The target was a Pseudomonadaceae protein annotated as 3-phosphoglycerate kinase, possibly a single domain of it.

Target sequence: MRTFAAATLLLSCLMPAAAQAFPIDLQSQFDGVTVEAETTDMSNIATVLLRNTGNTAALCEATFVNGPERPTPRRVKLAAGESTTISQSFLRAITRVRVTLNCHAS

The binder was an antibody Fv with this starting sequence: VH: QVQLVQSGAEVKKPGASVKVSCKASGYTFTASVMHWVRQAPGQGLEWMGRILVVLGLPKYAPRLQDRVTMTRDTSTSTVYMELSSLRSEDTAVYYCARLNLAKGPYWGQGTTVTVSS VL: DVVMTQSPLSLPVTLGQPASISCKSSQSLLDNNGKQKLNWFQQRPGQSPRRLIYEVSNRSSGVPDRFSGSGSGTDFTLKISRVEAEDVGVYYCMQNVRDPRTFGQGTRLEIK

Modelled complex:
Amino acid sequence: MRTFAAATLLLSCLMPAAAQAFPIDLQSQFDGVTVEAETTDMSNIATVLLRNTGNTAALCEATFVNGPERPTPRRVKLAAGESTTISQSFLRAITRVRVTLNCHAS
Amino acid sequence: QVQLVQSGAEVKKPGASVKVSCKASGYTFTASVMHWVRQAPGQGLEWMGRILVVLGLPKYAPRLQDRVTMTRDTSTSTVYMELSSLRSEDTAVYYCARLNLAKGPYWGQGTTVTVSS
Amino acid sequence: DVVMTQSPLSLPVTLGQPASISCKSSQSLLDNNGKQKLNWFQQRPGQSPRRLIYEVSNRSSGVPDRFSGSGSGTDFTLKISRVEAEDVGVYYCMQNVRDPRTFGQGTRLEIK
């Protein structure tokens, strides 16, 4: 804990925003389906990995928000047992991405 | 069924490079993150990095980031890990692995890389 | 980096007896969605690792119910209720919340 304590405590001040991890806040609503969701950040891209663990096909819509950047929602259909990804890049600096994920039986 | 089949064993001299392949089948290749993990003889597991397959974007372990390159080829469902400037301490079994929760984790069979004169 | 510390590193066990392996993390393993990203892997002699437990306590498909995981905060435990001969191998905990992903040192389980 003590090695580079100043560097560790100051990393938020010394690291460029584009090179640092950013949090992705995921809010999920599932109606009639069982979907697992996981998020990952890479550079300026937020990704949601989706797995339909249920027996019913799911239609999912993901809305990604980075401050004033509000790209068009992304839609995917997942057959039972199917996995996919949804990725969204941003032009503005990223401090936090908010994702709303709505999935329902299709 | 899900399979991860890796390229065969390699013997290299110090200073050389090695490129290990991992061919995936039985699942949606692009809907995954592939990890690379190595294990030196008699030692534990060391995470080397991961690649977001759909975008071909990697993140590397800081200890290795100046020597490791991870890529993929979606047309052949194959990921690659290349390690340059090899040293004797790079002698290990190298694994590709799906570590995320999609239908359970799978590991390749491992690729032995030996670095010696 | 998140340091994962396992104990014991060597665990001789009599067949049919329980075994317990501890794993401590240097930081919280909670992700932004409230999930604790602690996994347990088993590596049998001469084989690739396989996952036993994910998110602290969920058994992976095909893993016998004699394996269980528990824990809170930074302290986690893998238990085997009755050790069988096929359980010989090395057990690793792993955190899957932050890069670099990190493993414990491993616990070698042997039948004595």

The site lay mostly on target strands, around I24–L26, E36–M42, I45–R51 and S83–S87, with a few neighbouring loop residues. Binder residues are marked heavy or light, and numbering is sequential along each chain. Nothing was measured: all structures and outcomes came from a structure prediction model. Each candidate carried one swap and was compared with the baseline, the best design up to that point.

## Light N33->D

Light N33, in CDR-L1, rested against target L26. With N33->D, the binder was predicted to hold the target about as firmly. The aspartate only grazed L26, suggesting that a similarly shaped polar residue was tolerated even when charged. The baseline stayed unchanged.

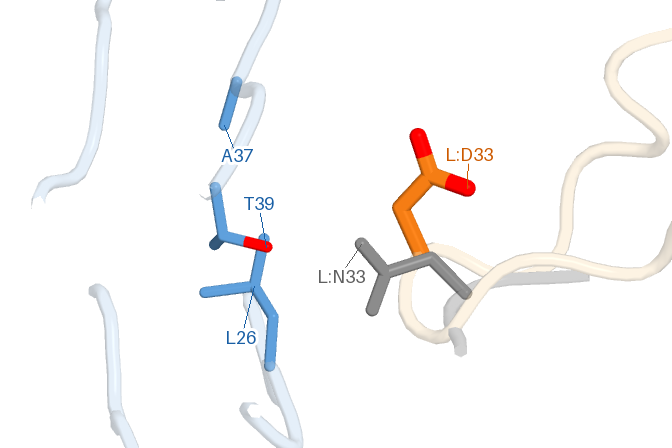
Light N33->D near target L26, A37 and T39, with the old side chain gray, the new one orange and target residues blue. Throughout, dashed lines are the polar contacts of just the one model drawn; the text counts only contacts that most of the models share.

## Heavy K59->R

Heavy K59, in CDR-H2, formed a salt bridge with target D41, hydrogen-bonded to its backbone and touched M42. The K59->R variant engaged the target more strongly in the model and became the baseline. Arginine lost the backbone bond but kept the other contacts and reached target A21, perhaps helped by its broader charged group.

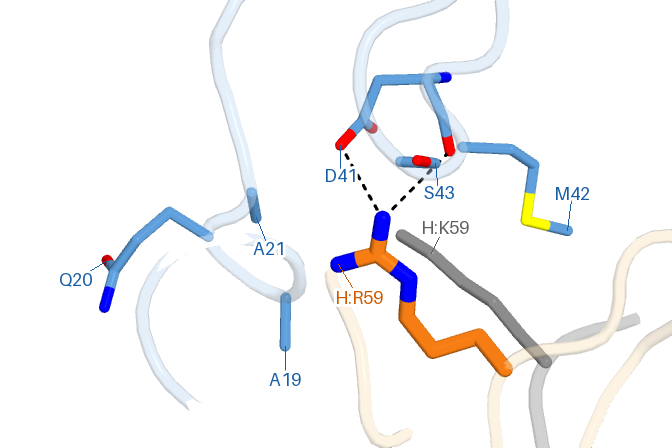
Heavy K59->R near target A21, D41 and M42.

## Heavy L52->F

Heavy L52, in CDR-H2, nestled against target T40, M42 and T47. For L52->F, predicted binding was greatly diminished, and leucine stayed. The candidate could not be placed reliably on the target, so its contacts were unknown. The ring may have been too bulky for the space.

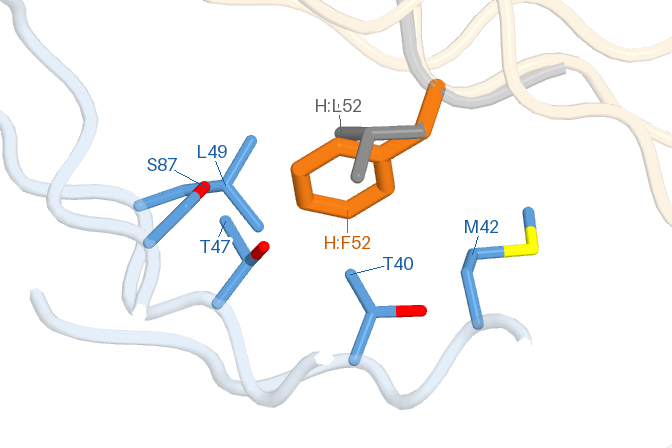
Heavy L52->F, laid onto the earlier design's pose, near target T40, M42 and T47.

## Heavy V54->H

Heavy V54, in CDR-H2, lightly brushed target T85 and S87. The V54->H form was modelled to grip the target less tightly and was dropped. Histidine gained a hydrogen bond to T85, which may not have repaid the cost of fitting a larger, more polar group there.

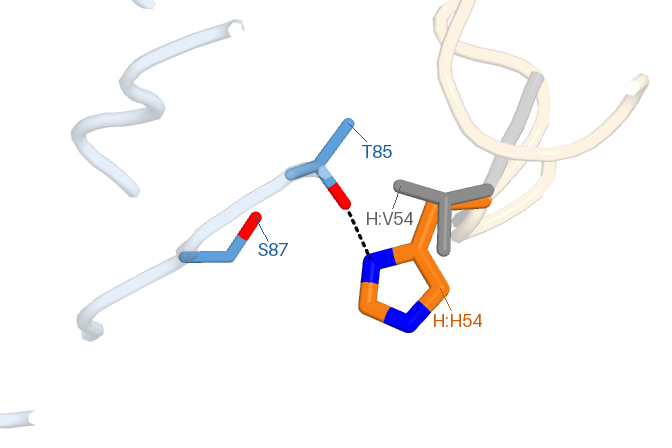
Heavy V54->H near target T85 and S87.

## Light N32->S

In the baseline, light N32 of CDR-L1 lay against target P23 and D25. Given N32->S, the candidate was expected to far surpass the baseline in binding, and it was carried forward. Serine hydrogen-bonded to target D25 and the backbone of I24. Its short side chain probably let the hydroxyl sit close to this strand.

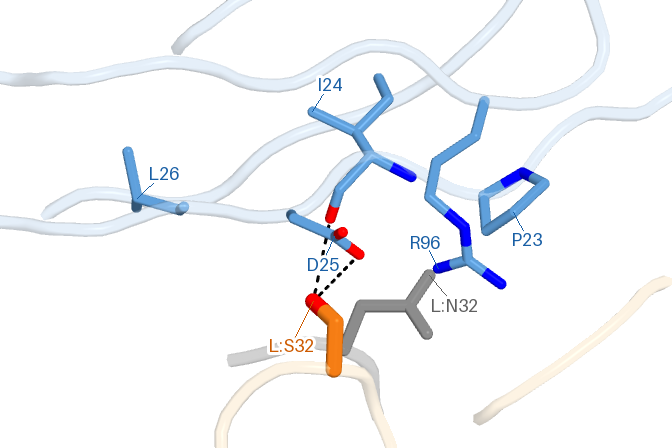
Light N32->S near target P23, I24 and D25.

## Heavy K103->Q

Heavy K103, in CDR-H3, held its positive charge near that of target R51. With K103->Q, the modelled binder appeared to bind about as tightly, so lysine stayed. Glutamine packed against R51 and hydrogen-bonded to it, but heavy V54 lost its contact with target T85, possibly offsetting the relief from repulsion.

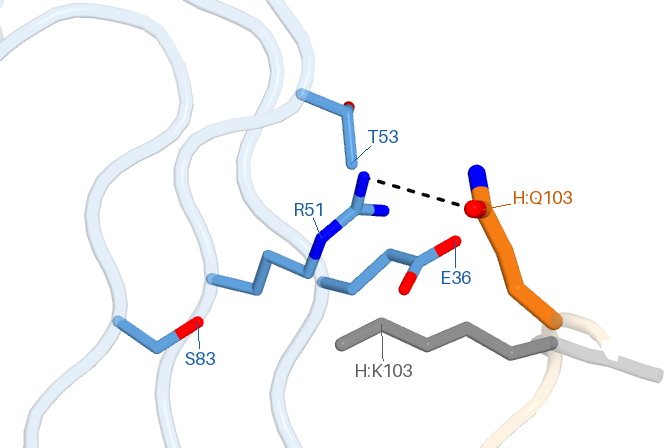
Heavy K103->Q near target E36, R51 and S83.

## Heavy N100->Y

Heavy N100, in CDR-H3, made only glancing contact with target E38 in the baseline. With N100->Y, the binder was computed to hold the target about as firmly, and the swap was not kept. Tyrosine leaned on E38 and light N33 settled against target L26, but the extra packing brought no evident benefit.

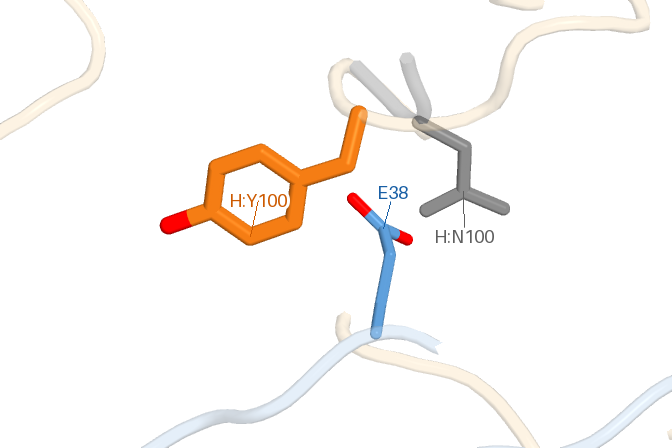
Heavy N100->Y near target E38.

## Heavy L52->T

This swap put a smaller, polar residue where heavy L52 met target T40, M42 and T47. The L52->T variant was predicted to engage the target far less strongly and was discarded. No dependable bound arrangement emerged. Together with the phenylalanine result, this suggested a need for both leucine's shape and its nonpolar character.

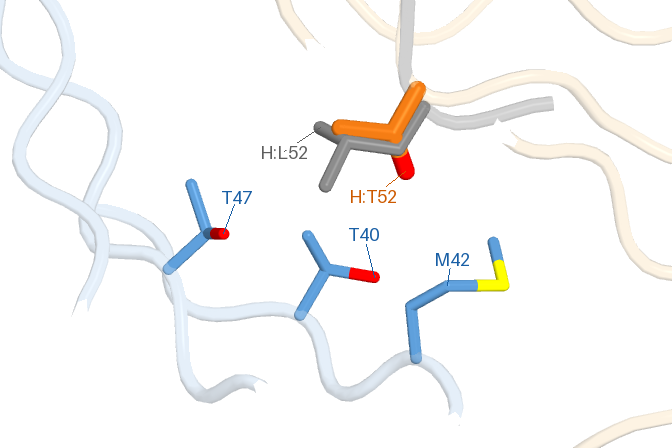
Heavy L52->T near target T40, M42 and T47.

## Heavy L57->I

Heavy L57, in CDR-H2, lay against target M42. For L57->I, computed binding was diminished, and leucine remained. Isoleucine still touched M42, so the contacts did not explain the loss. Branching nearer the backbone may have suited the loop less well.

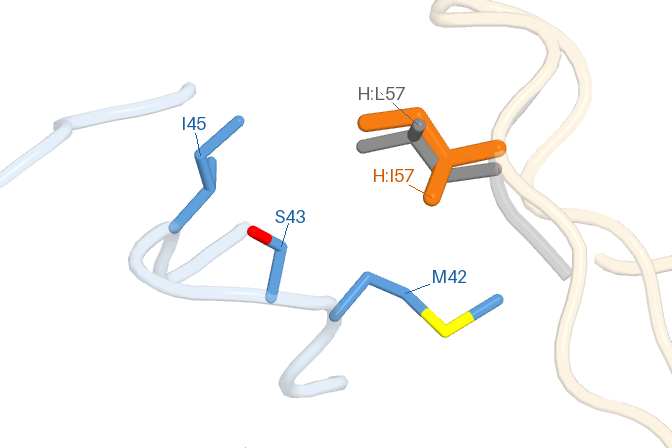
Heavy L57->I near target M42, S43 and I45.

## Heavy L55->N

Heavy L55, in CDR-H2, made a nonpolar contact with target I45. The L55->N form was predicted to grip far less tightly and was set aside. Asparagine scarcely reached I45. The backbones of heavy L101 and A102 gained hydrogen bonds to target E38 and E36 respectively, and light N33 met target L26, but the lost hydrophobic contact apparently mattered more.

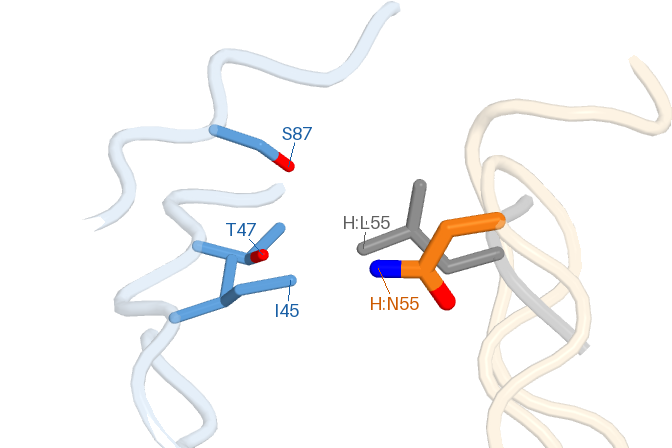
Heavy L55->N near target I45, T47 and S87.

## Heavy S32->Y

Heavy S32, in CDR-H1, just skimmed target L49. Given S32->Y, the candidate was expected to fall short of the baseline in binding, so serine stayed. Tyrosine hydrogen-bonded to target S83, while heavy L101 gained packing against target E38 and light N33 against target L26. These gains left the decline unexplained.

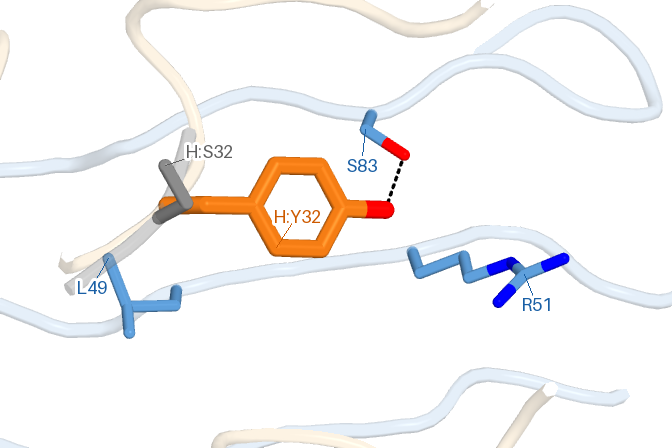
Heavy S32->Y near target L49, R51 and S83.

## Light S32->K

Light S32 hydrogen-bonded to target D25 and the I24 backbone. With S32->K, the modelled binder appeared to bind far less tightly, and serine was retained. Lysine lay against target D25 and R96 without those bonds, and brought its positive charge near target R96 and R98. Lost bonding and repulsion probably both contributed.

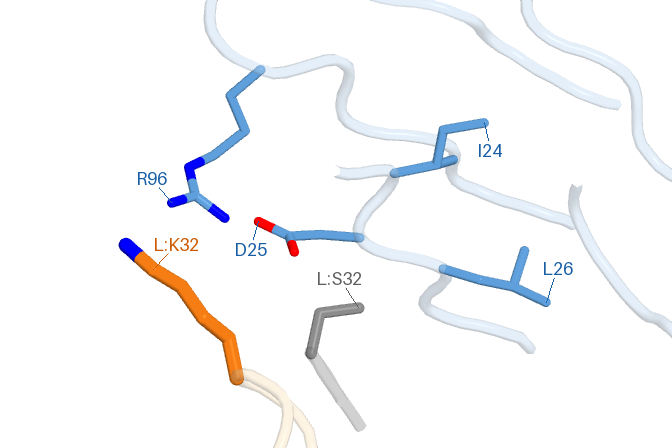
Light S32->K near target I24, D25 and R96.

## Light N33->V

Light N33 only brushed target L26 in this baseline. With N33->V, the binder was predicted to hold the target far less firmly, and the swap was dropped. Valine packed against target D25 and L26, heavy R59 gained a hydrogen bond to the target A19 backbone, and heavy V54 lost its packing with target T85. Since aspartate had been tolerated, the position may have needed polarity or an asparagine-like shape.

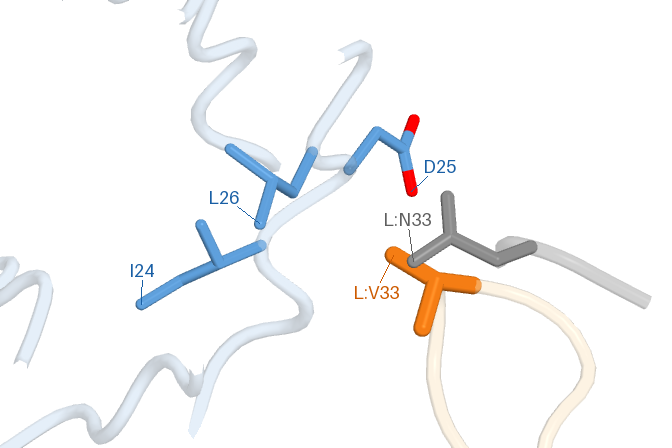
Light N33->V near target I24, D25 and L26.

## Heavy I51->V

Heavy I51, in CDR-H2, had no consistent contact with the target. The I51->V variant engaged it about as strongly in the model, leaving the baseline unchanged. Valine only grazed target M42, so the position probably contributed little directly.

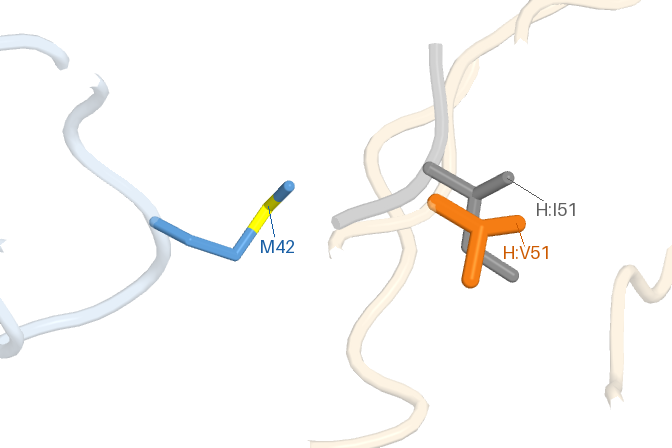
Heavy I51->V near target M42.

## Heavy L57->Y

This swap placed an aromatic ring where heavy L57 touched target M42. For L57->Y, predicted binding was sharply diminished, and leucine stayed. Tyrosine touched both M42 and I45 of the target, and light N33 gained packing against target L26. As with isoleucine, fit seemed to matter more than contact alone.

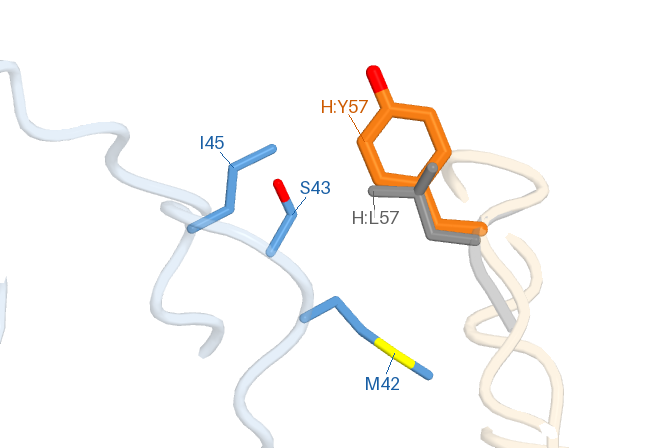
Heavy L57->Y near target M42, S43 and I45.

## Heavy P58->A

Heavy P58, in CDR-H2, made marginal contact with target M42. The P58->A form was predicted to grip more tightly and became the baseline. Alanine's contact with M42 was equally faint, although light N33 now packed against target L26. Removing proline's backbone constraint may have let the loop settle better, but the local contacts showed no cause.

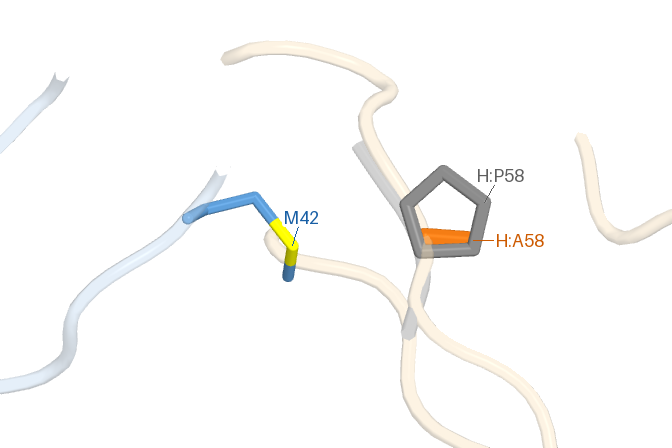
Heavy P58->A near target M42.

## The resulting design

The overall best carried heavy K59->R/P58->A and light N32->S. It was predicted to bind far better than the start, with a confidently modelled interface.

Final sequence: VH: QVQLVQSGAEVKKPGASVKVSCKASGYTFTASVMHWVRQAPGQGLEWMGRILVVLGLARYAPRLQDRVTMTRDTSTSTVYMELSSLRSEDTAVYYCARLNLAKGPYWGQGTTVTVSS VL: DVVMTQSPLSLPVTLGQPASISCKSSQSLLDSNGKQKLNWFQQRPGQSPRRLIYEVSNRSSGVPDRFSGSGSGTDFTLKISRVEAEDVGVYYCMQNVRDPRTFGQGTRLEIK

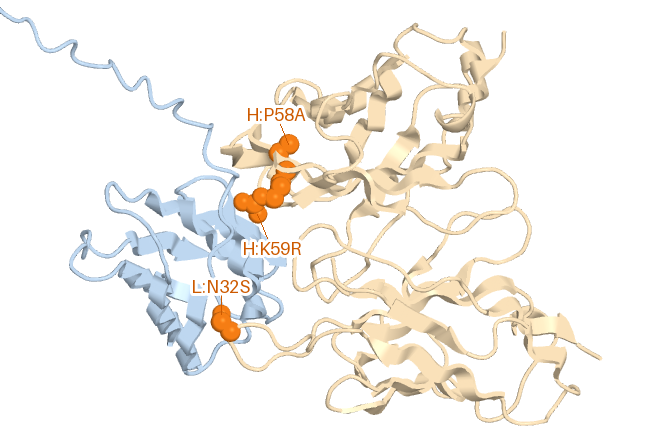
The whole final complex, with the target pale blue, the binder pale orange and side chains that differ from the start as orange spheres.

## What the predictions favored

The predictions favored leucines at heavy 52, 55 and 57, covering the patch formed by target T40, M42, I45 and T47. Nearby, they preferred valine to histidine at heavy 54, alanine to proline at heavy 58, and arginine to lysine at heavy 59, although that arginine's salt bridge was absent from the final model. Heavy R50, never varied, hydrogen-bonded to target T40 and the D41 backbone.

Along target I24–L26, they favored small polar side chains: serine at light 32 and asparagine at light 33, where aspartate was also tolerated. Heavy 100 and 103 each accepted a swap without gain.

The predictions argued against reshaping the three leucines or making them polar, adding a bulky ring at heavy 32, placing valine at light 33, or bringing positive charge near target R96 and R98.